Interviewer: The starting design is a nanobody against a DUF3060 domain-containing protein from Xanthomonadales.

Target: MTRNLFLCLPLLALSACAQQQAPAGGEPAAGTPAPAAAPAATAPPAAAAPSAPTAATAPASAAQAGGENGERATLMVTSTAGTIDCDGHNLDIVGSGAKLVLRGQCATVALLGDNGSLQIEHADGVRVVGNNAQVVMTSDTKEVELFGRHGNLQMRRIDTLTVTGNENQLRATSLGAVTLQGDKNELTQQSGTAKVQDYGRDNRIAGN

Nanobody: EVQLVESGGGLVQAGGSLRLSCVASGITLSVYFVAWYRQPPGNERDWVATIYRRHPVYADSVKGRFTVSRDNAKNTLYLQMNSLEPEDTATYYCWDKKSNIWGQGTLVTVSS

The predicted pose of the binder on its target:
Amino acid sequence: MTRNLFLCLPLLALSACAQQQAPAGGEPAAGTPAPAAAPAATAPPAAAAPSAPTAATAPASAAQAGGENGERATLMVTSTAGTIDCDGHNLDIVGSGAKLVLRGQCATVALLGDNGSLQIEHADGVRVVGNNAQVVMTSDTKEVELFGRHGNLQMRRIDTLTVTGNENQLRATSLGAVTLQGDKNELTQQSGTAKVQDYGRDNRIAGN
Amino acid sequence: EVQLVESGGGLVQAGGSLRLSCVASGITLSVYFVAWYRQPPGNERDWVATIYRRHPVYADSVKGRFTVSRDNAKNTLYLQMNSLEPEDTATYYCWDKKSNIWGQGTLVTVSS
Repeated sequence: MTRNLFLCLPLLALSACAQQQAPAGGEPAAGTPAPAAAPAATAPPAAAAPSAPTAATAPASAAQAGGENGERATLMVTSTAGTIDCDGHNLDIVGSGAKLVLRGQCATVALLGDNGSLQIEHADGVRVVGNNAQVVMTSDTKEVELFGRHGNLQMRRIDTLTVTGNENQLRATSLGAVTLQGDKNELTQQSGTAKVQDYGRDNRIAGN
Repeated sequence: EVQLVESGGGLVQAGGSLRLSCVASGITLSVYFVAWYRQPPGNERDWVATIYRRHPVYADSVKGRFTVSRDNAKNTLYLQMNSLEPEDTATYYCWDKKSNIWGQGTLVTVSS
């Protein structure tokens, strides 16, 4: 702990003053910018590669499931702007700063990058991993999961809401089951009686 | 006992590098959703990087400097942190969706 303050001492003239500060320090002086301690780990190789095509070129690897199909196809979206027709697919939105309009019926929409802004017509579920998301949805949805911080969501009915992140603001026409594990989240519903399990701190749930 | 244990933190000068590890025991890390978060002193936890369906995703503040990866045989998640800045000072936690548990954290301090 500790901000300490010591001392001043001069006789030894020295050390003194500047010194007591925590070893927070790197050393202030050597000024050696580090001998690069390691060859920089290069940025992740372009493997994070953004070259995934946008929308329309997504391989329509239709659901790969046989028979009664276990899993819907997933489109990886790297574009930062535009309109995407979901066509029943899951969408994994990877690009940061994406500003997208999602049309049609989506399965699960996962917003993975920061600062995304989505307008969604229909989705079975929405997952927000990145921070500072803005989501507007014009229909009811079954599941919403918020893992990021500072999200701002305007939703219709949500059957199940889980909030692990912090400082999110969500307005809904109604909320079914709500689980809060993060802090300082603000949820507002226009009507209904949300069933809330709040394991976090400083969360607020209001109805009008 | 189910645990996630982070290690690799320490004190480093700005511009330096560190590699964090998170080893899971008692459970296998989720194959599709694992993440690193960090909590700066006096602030809430904040997202850093995720592997979601094998796709690594990064918060803008660390993109290009940090790399998340995993080794399934060792049940371990890694975070390689390069070009560290004082703003990266925080306790770093790993998180696994399958178990929904957090580790105890490893402290990273970056001095300028």

How does it sit?

Designer: Structures here are computed, not measured, as is every gain or loss of binding. Numbering each chain sequentially, the binder's CDR2 lies across target Asp92, Val94, Leu112 and Arg127. Binder Phe33, Trp95 and Lys97 gather around target Phe147, while framework residues reach the target's loops.

Interviewer: Does W95D retain less predicted affinity than the start?

Designer: Yes, less. Binder Trp95 rests against target Phe147, whereas aspartate finds no steady partner. The pose shifts, and binder Lys97 loses its salt bridge to target Glu145. A small charged group probably cannot replace that aromatic surface.

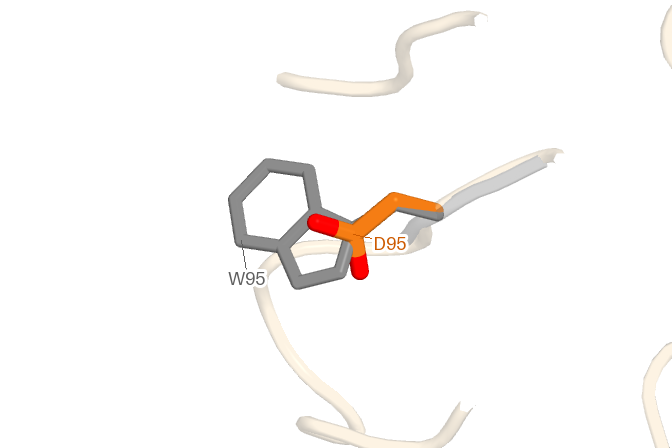
W95D, with no target residue near enough to draw; close-ups show old side chains gray, new ones orange and target residues blue. The close-ups each come from a single predicted structure, whose polar contacts are dashed; some don't hold up in repeat predictions, and the text doesn't count them.

Interviewer: True or false: Y52K changes binding very little.

Designer: False; predicted binding deteriorates sharply. Binder Tyr52 lies against target Asp92, Ala110 and Leu112 and hydrogen-bonds to Arg127. Lysine yields no reliable pose, plausibly because it removes the ring and brings positive charge near that arginine.

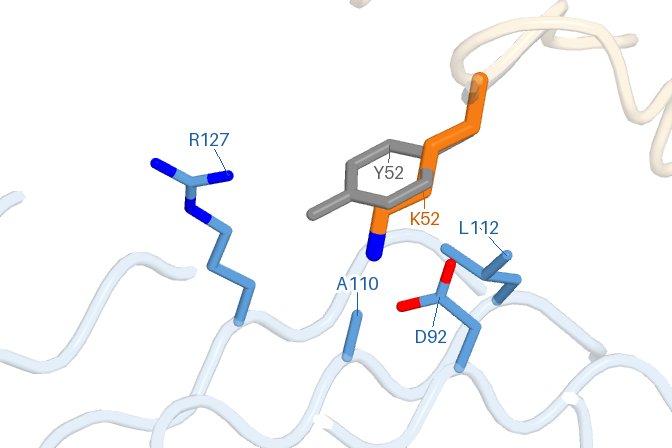
Y52K overlaid on the earlier pose, with target Asp92, Ala110, Leu112 and Arg127.

Interviewer: What's the verdict on T28E+H55N?

Designer: Neutral, with modelled binding about unchanged. Binder position 28 has no steady contact either way. Binder His55 sits against target Met76 and Val94, while asparagine only grazes them and Asp92. The pair tolerates that looser fit, but isn't kept.

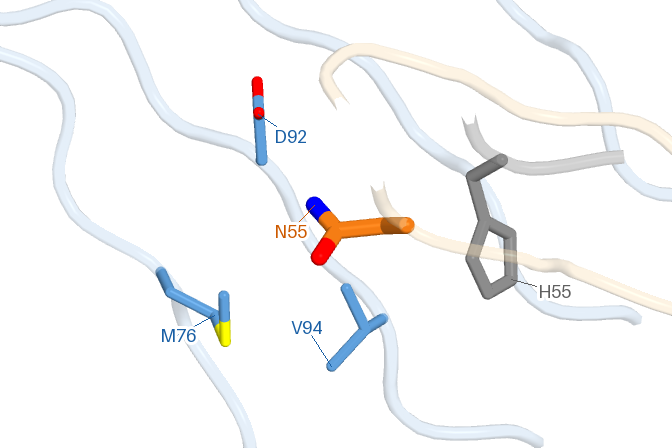
H55N beside target Met76, Asp92 and Val94.

Interviewer: Suppose I introduce V31P. What happens?

Designer: Predicted binding increases, making this the incumbent. Neither residue at this CDR1 position holds a target contact, but the pose shifts and binder His55 gains packing against target Leu112. Proline may help indirectly by restricting the loop.

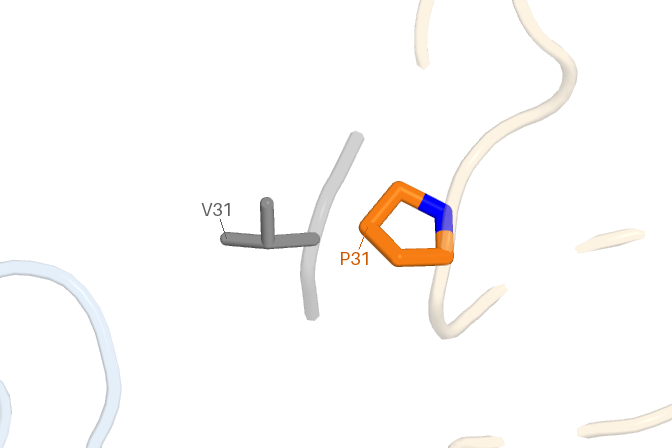
V31P, with no target residue near enough to draw.

Interviewer: Is binding diminished by Y32F+P56L?

Designer: No, it is predicted to be enhanced, and both changes carry forward. Binder Tyr32 only brushes target Glu68 and Arg127, whereas phenylalanine settles against Arg127. Binder Leu56 skims target Ala43, where proline had no steady contact. Either change could be responsible.

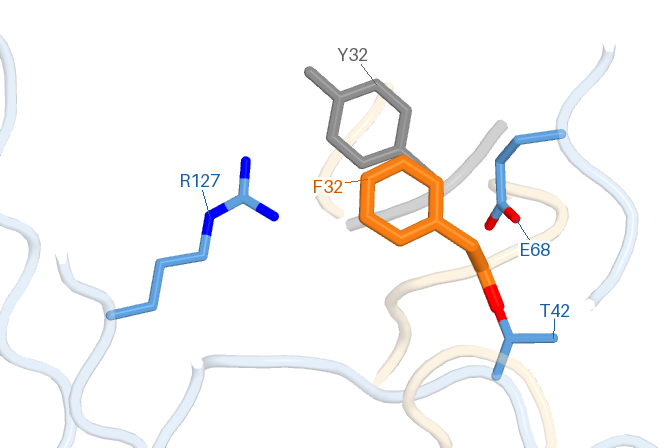
Y32F with target Thr42, Glu68 and Arg127.

Interviewer: Does the T28I variant lose affinity?

Designer: No, computed affinity is about preserved. Neither threonine nor isoleucine at this binder position engages the target, so the added hydrophobic surface apparently has nothing to cover. The incumbent stays.

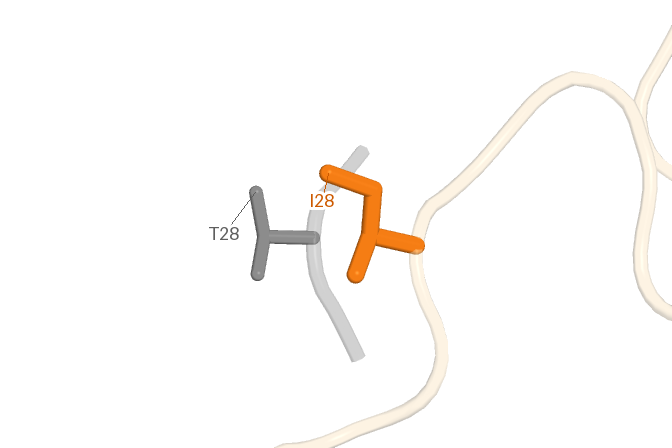
T28I, with no target residue near enough to draw.

Interviewer: Does F32I+K98R retain less affinity than the incumbent?

Designer: No, about the same is predicted, though in a different pose. Binder Ile32 gives up phenylalanine's contact with target Arg127, and binder position 98 remains unengaged. Neither change is adopted here.

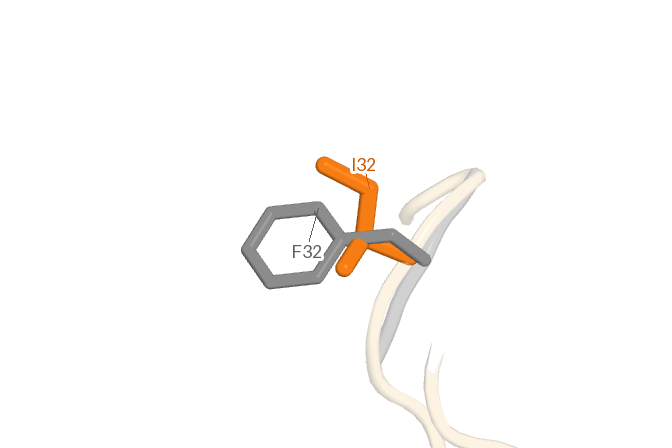
F32I, with the old binder overlaid on the new pose and no target residue near enough to draw.

Interviewer: True or false: P31L+F33E makes little difference.

Designer: False; modelled binding falls steeply, and no dependable pose emerges. Binder Phe33 had packed against target Phe147, a poor partner for charged glutamate. Losing binder Pro31 may also loosen the loop, so the blame cannot be assigned.

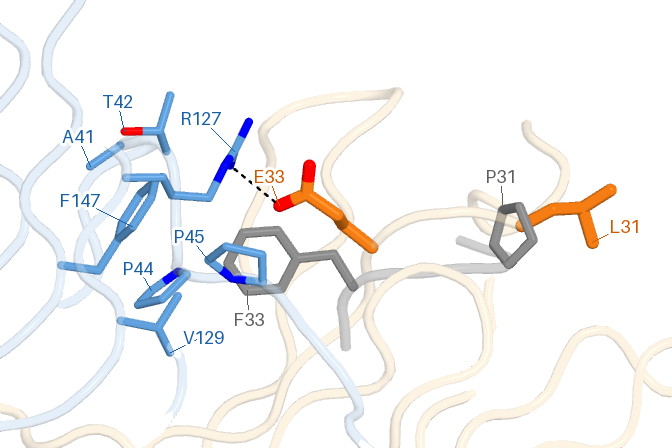
P31L+F33E with target residues including Arg127, Val129 and Phe147.

Interviewer: Your verdict on R53I?

Designer: Neutral in the predictions, so the incumbent stands. Binder Arg53 forms salt bridges with target Glu71 and Asp92, and isoleucine forms no lasting contact. Binder Tyr52 also slips off Asp92, while binder Lys97 gains packing on target Phe147. Those bridges seem dispensable, or their loss is offset.

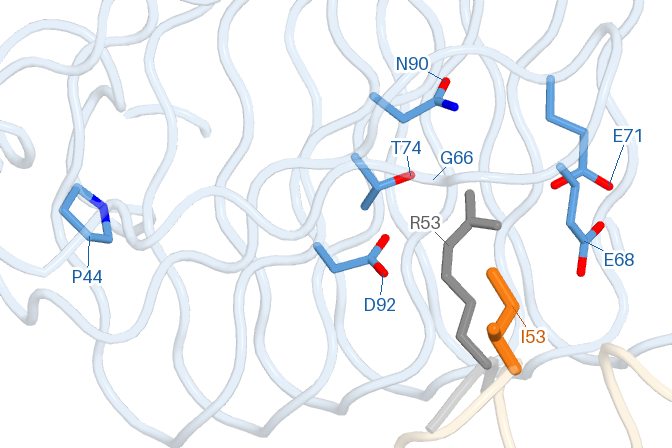
R53I with target residues including Glu71 and Asp92.

Interviewer: What happens if I introduce A35N+R54N?

Designer: Predicted binding stays put, in a different pose. Binder Asn35 just reaches target Phe147, which alanine did not steadily touch, and binder position 54 has no partner before or after. Neither change is kept.

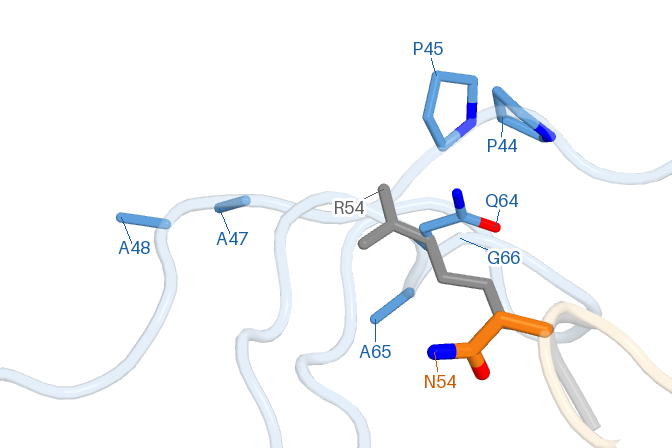
R54N with target residues including Gln64, Ala65 and Gly66.

Interviewer: Is binding diminished by F32I alone?

Designer: No, it is computed to be essentially undiminished. The pose differs and the binder's ring contact with target Arg127 disappears, suggesting that contact is optional. The incumbent keeps Phe32.

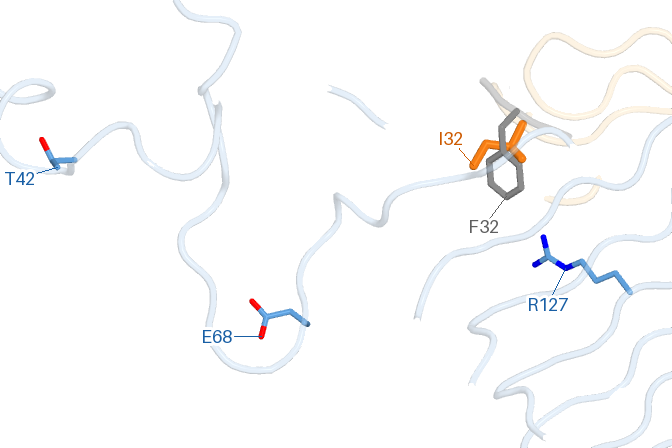
F32I with target Thr42, Glu68 and Arg127.

Interviewer: Does F33Y lose affinity?

Designer: Yes, the predicted loss is large. Binder Tyr33 still meets target Phe147, as phenylalanine does, but the pose is different. The contacts don't explain the drop; perhaps the added hydroxyl is hard to accommodate.

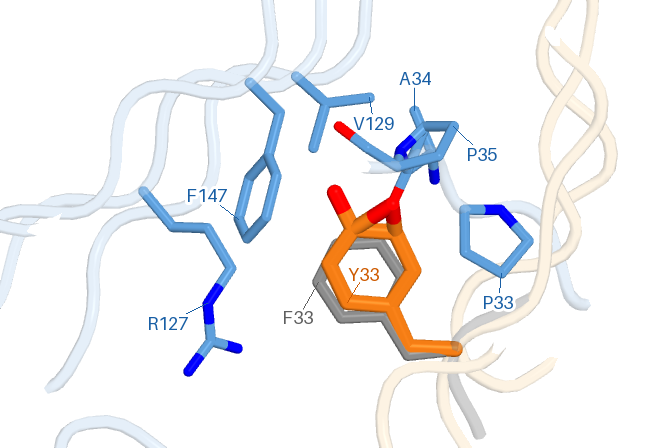
F33Y, with the old binder overlaid on the new pose and target residues including Arg127, Val129 and Phe147.

Interviewer: Does F32R+V34L retain less affinity?

Designer: Yes, far less in the model. Binder Arg32 drops the contact with target Arg127, position 34 stays unengaged, and binder Tyr52 loses its packing on target Asp92. Since Ile32 is tolerated, losing the ring seems insufficient explanation. Charge repulsion or Leu34's extra bulk might contribute.

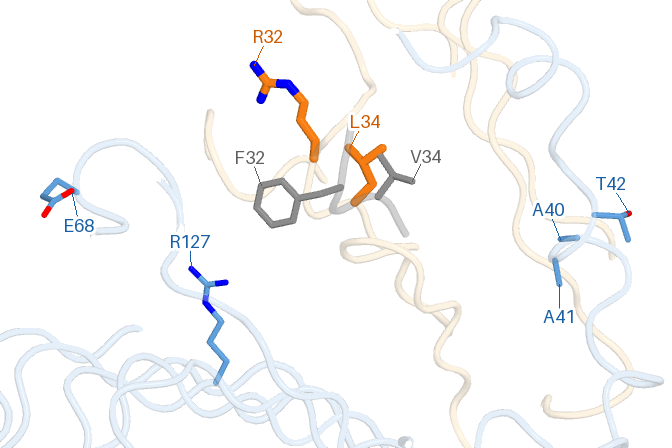
F32R+V34L with target residues including Glu68 and Arg127.

Interviewer: True or false: Y52H+R53G barely alters binding.

Designer: False; predicted binding deteriorates greatly, in a different pose. Binder His52 keeps the Leu112 contact and Arg127 hydrogen bond on the target, but loses tyrosine's packing on Asp92, Ala110 and Arg127. Binder Gly53 forfeits both salt bridges. R53I tolerated that, so I suspect the smaller ring, though glycine's flexibility could matter too.

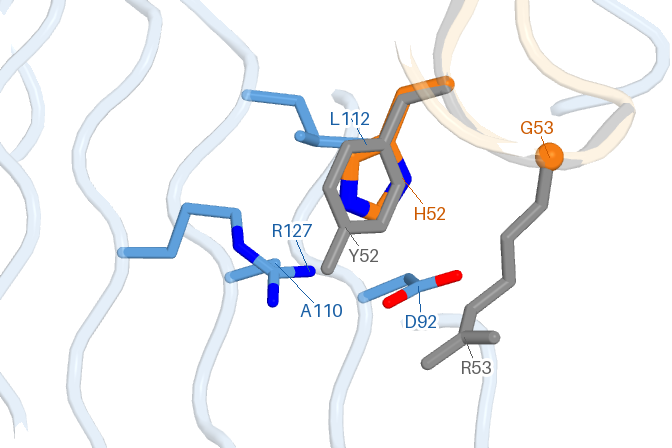
Y52H+R53G, with the old binder overlaid on the new pose and target Asp92, Ala110, Leu112 and Arg127.

Interviewer: What's the verdict on T50D?

Designer: Unfavorable, with much weaker predicted binding and no trustworthy pose. Binder Thr50 nestles against target Val129. Aspartate would put a charge against that nonpolar side chain, probably at a heavy cost in lost hydration.

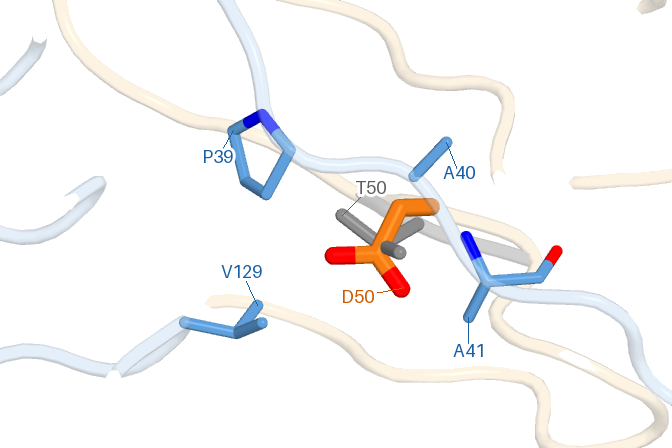
T50D overlaid on the earlier pose, with target residues including Val129.

Interviewer: And if I introduce F32I+K97Y?

Designer: Predicted binding increases, and this becomes the incumbent. Binder Lys97 pairs with target Glu145 but sits near the like-charged Arg127. Tyrosine hydrogen-bonds to both and packs against Glu145 and Phe147. As the pose shifts, binder Asp46 meets target Arg149, and binder Asn100 hydrogen-bonds to target Gln181. Ile32 again leaves Arg127 and was neutral alone, so Tyr97 probably drives the gain.

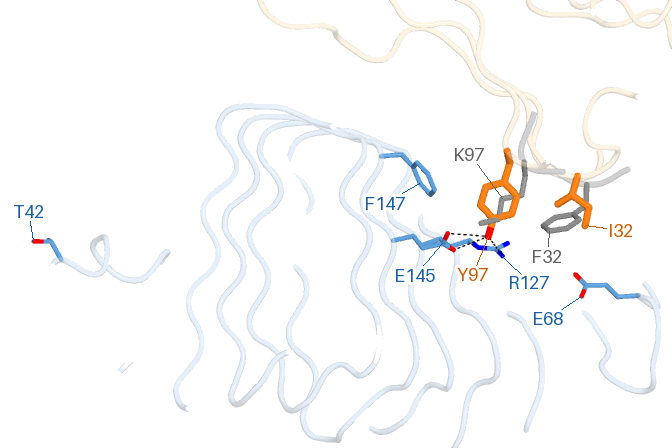
F32I+K97Y with target residues including Arg127, Glu145 and Phe147.

Interviewer: Is binding diminished by F33W+Y97W?

Designer: Yes, heavily, by prediction. Binder Trp33 keeps target Val129 and Phe147 and adds Arg127 and Glu145. Binder Trp97 still bonds to Glu145 but loses the Arg127 hydrogen bond and Phe147 packing. Binder Asp46, Asp60 and Asn100 each lose a hydrogen bond, and binder Glu44 and Arg53 approach like charges. Together, the larger rings may lever the interface out of position.

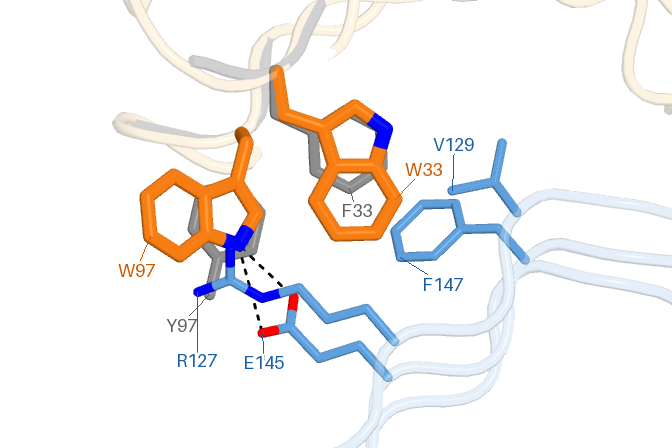
F33W+Y97W, with the old binder overlaid on the new pose and target Arg127, Val129, Glu145 and Phe147.

Interviewer: Which design comes out best overall?

Designer: The one carrying V31P+Y32I+P56L+K97Y, predicted to bind far better than the start, with a confidently modelled interface.

Final sequence: EVQLVESGGGLVQAGGSLRLSCVASGITLSPIFVAWYRQPPGNERDWVATIYRRHLVYADSVKGRFTVSRDNAKNTLYLQMNSLEPEDTATYYCWDYKSNIWGQGTLVTVSS

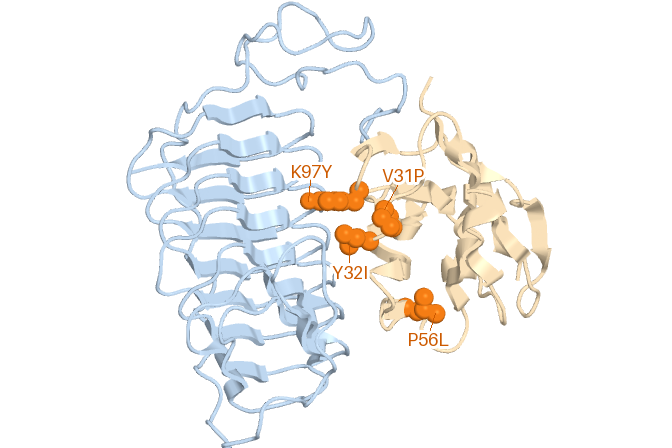
The final complex, target pale blue and binder pale orange, with side chains that differ from the start as orange spheres.

Interviewer: What does this target want from a binder?

Designer: The predictions favor aromatics of the right size: binder Phe33 and Trp95 against target Phe147, Tyr52 across target Asp92, Ala110, Leu112 and Arg127, and Tyr97 linking target Arg127 and Glu145. They also favor small, uncharged Thr50 against target Val129, and proline at binder position 31.

In the framework, binder Glu44 and Asp46 pair with target Lys184 and Arg149, Trp47 covers Val129 and Gly130, and Asp60 hydrogen-bonds to Ser96 and Asn115, though no change tests these. Binder positions 28 and 53 look permissive, and 32 accepts phenylalanine or isoleucine.

The predictions argue against charged replacements at binder positions 33, 50, 52 and 95, a smaller ring at 52, a hydroxyl at 33, and tryptophans at both 33 and 97.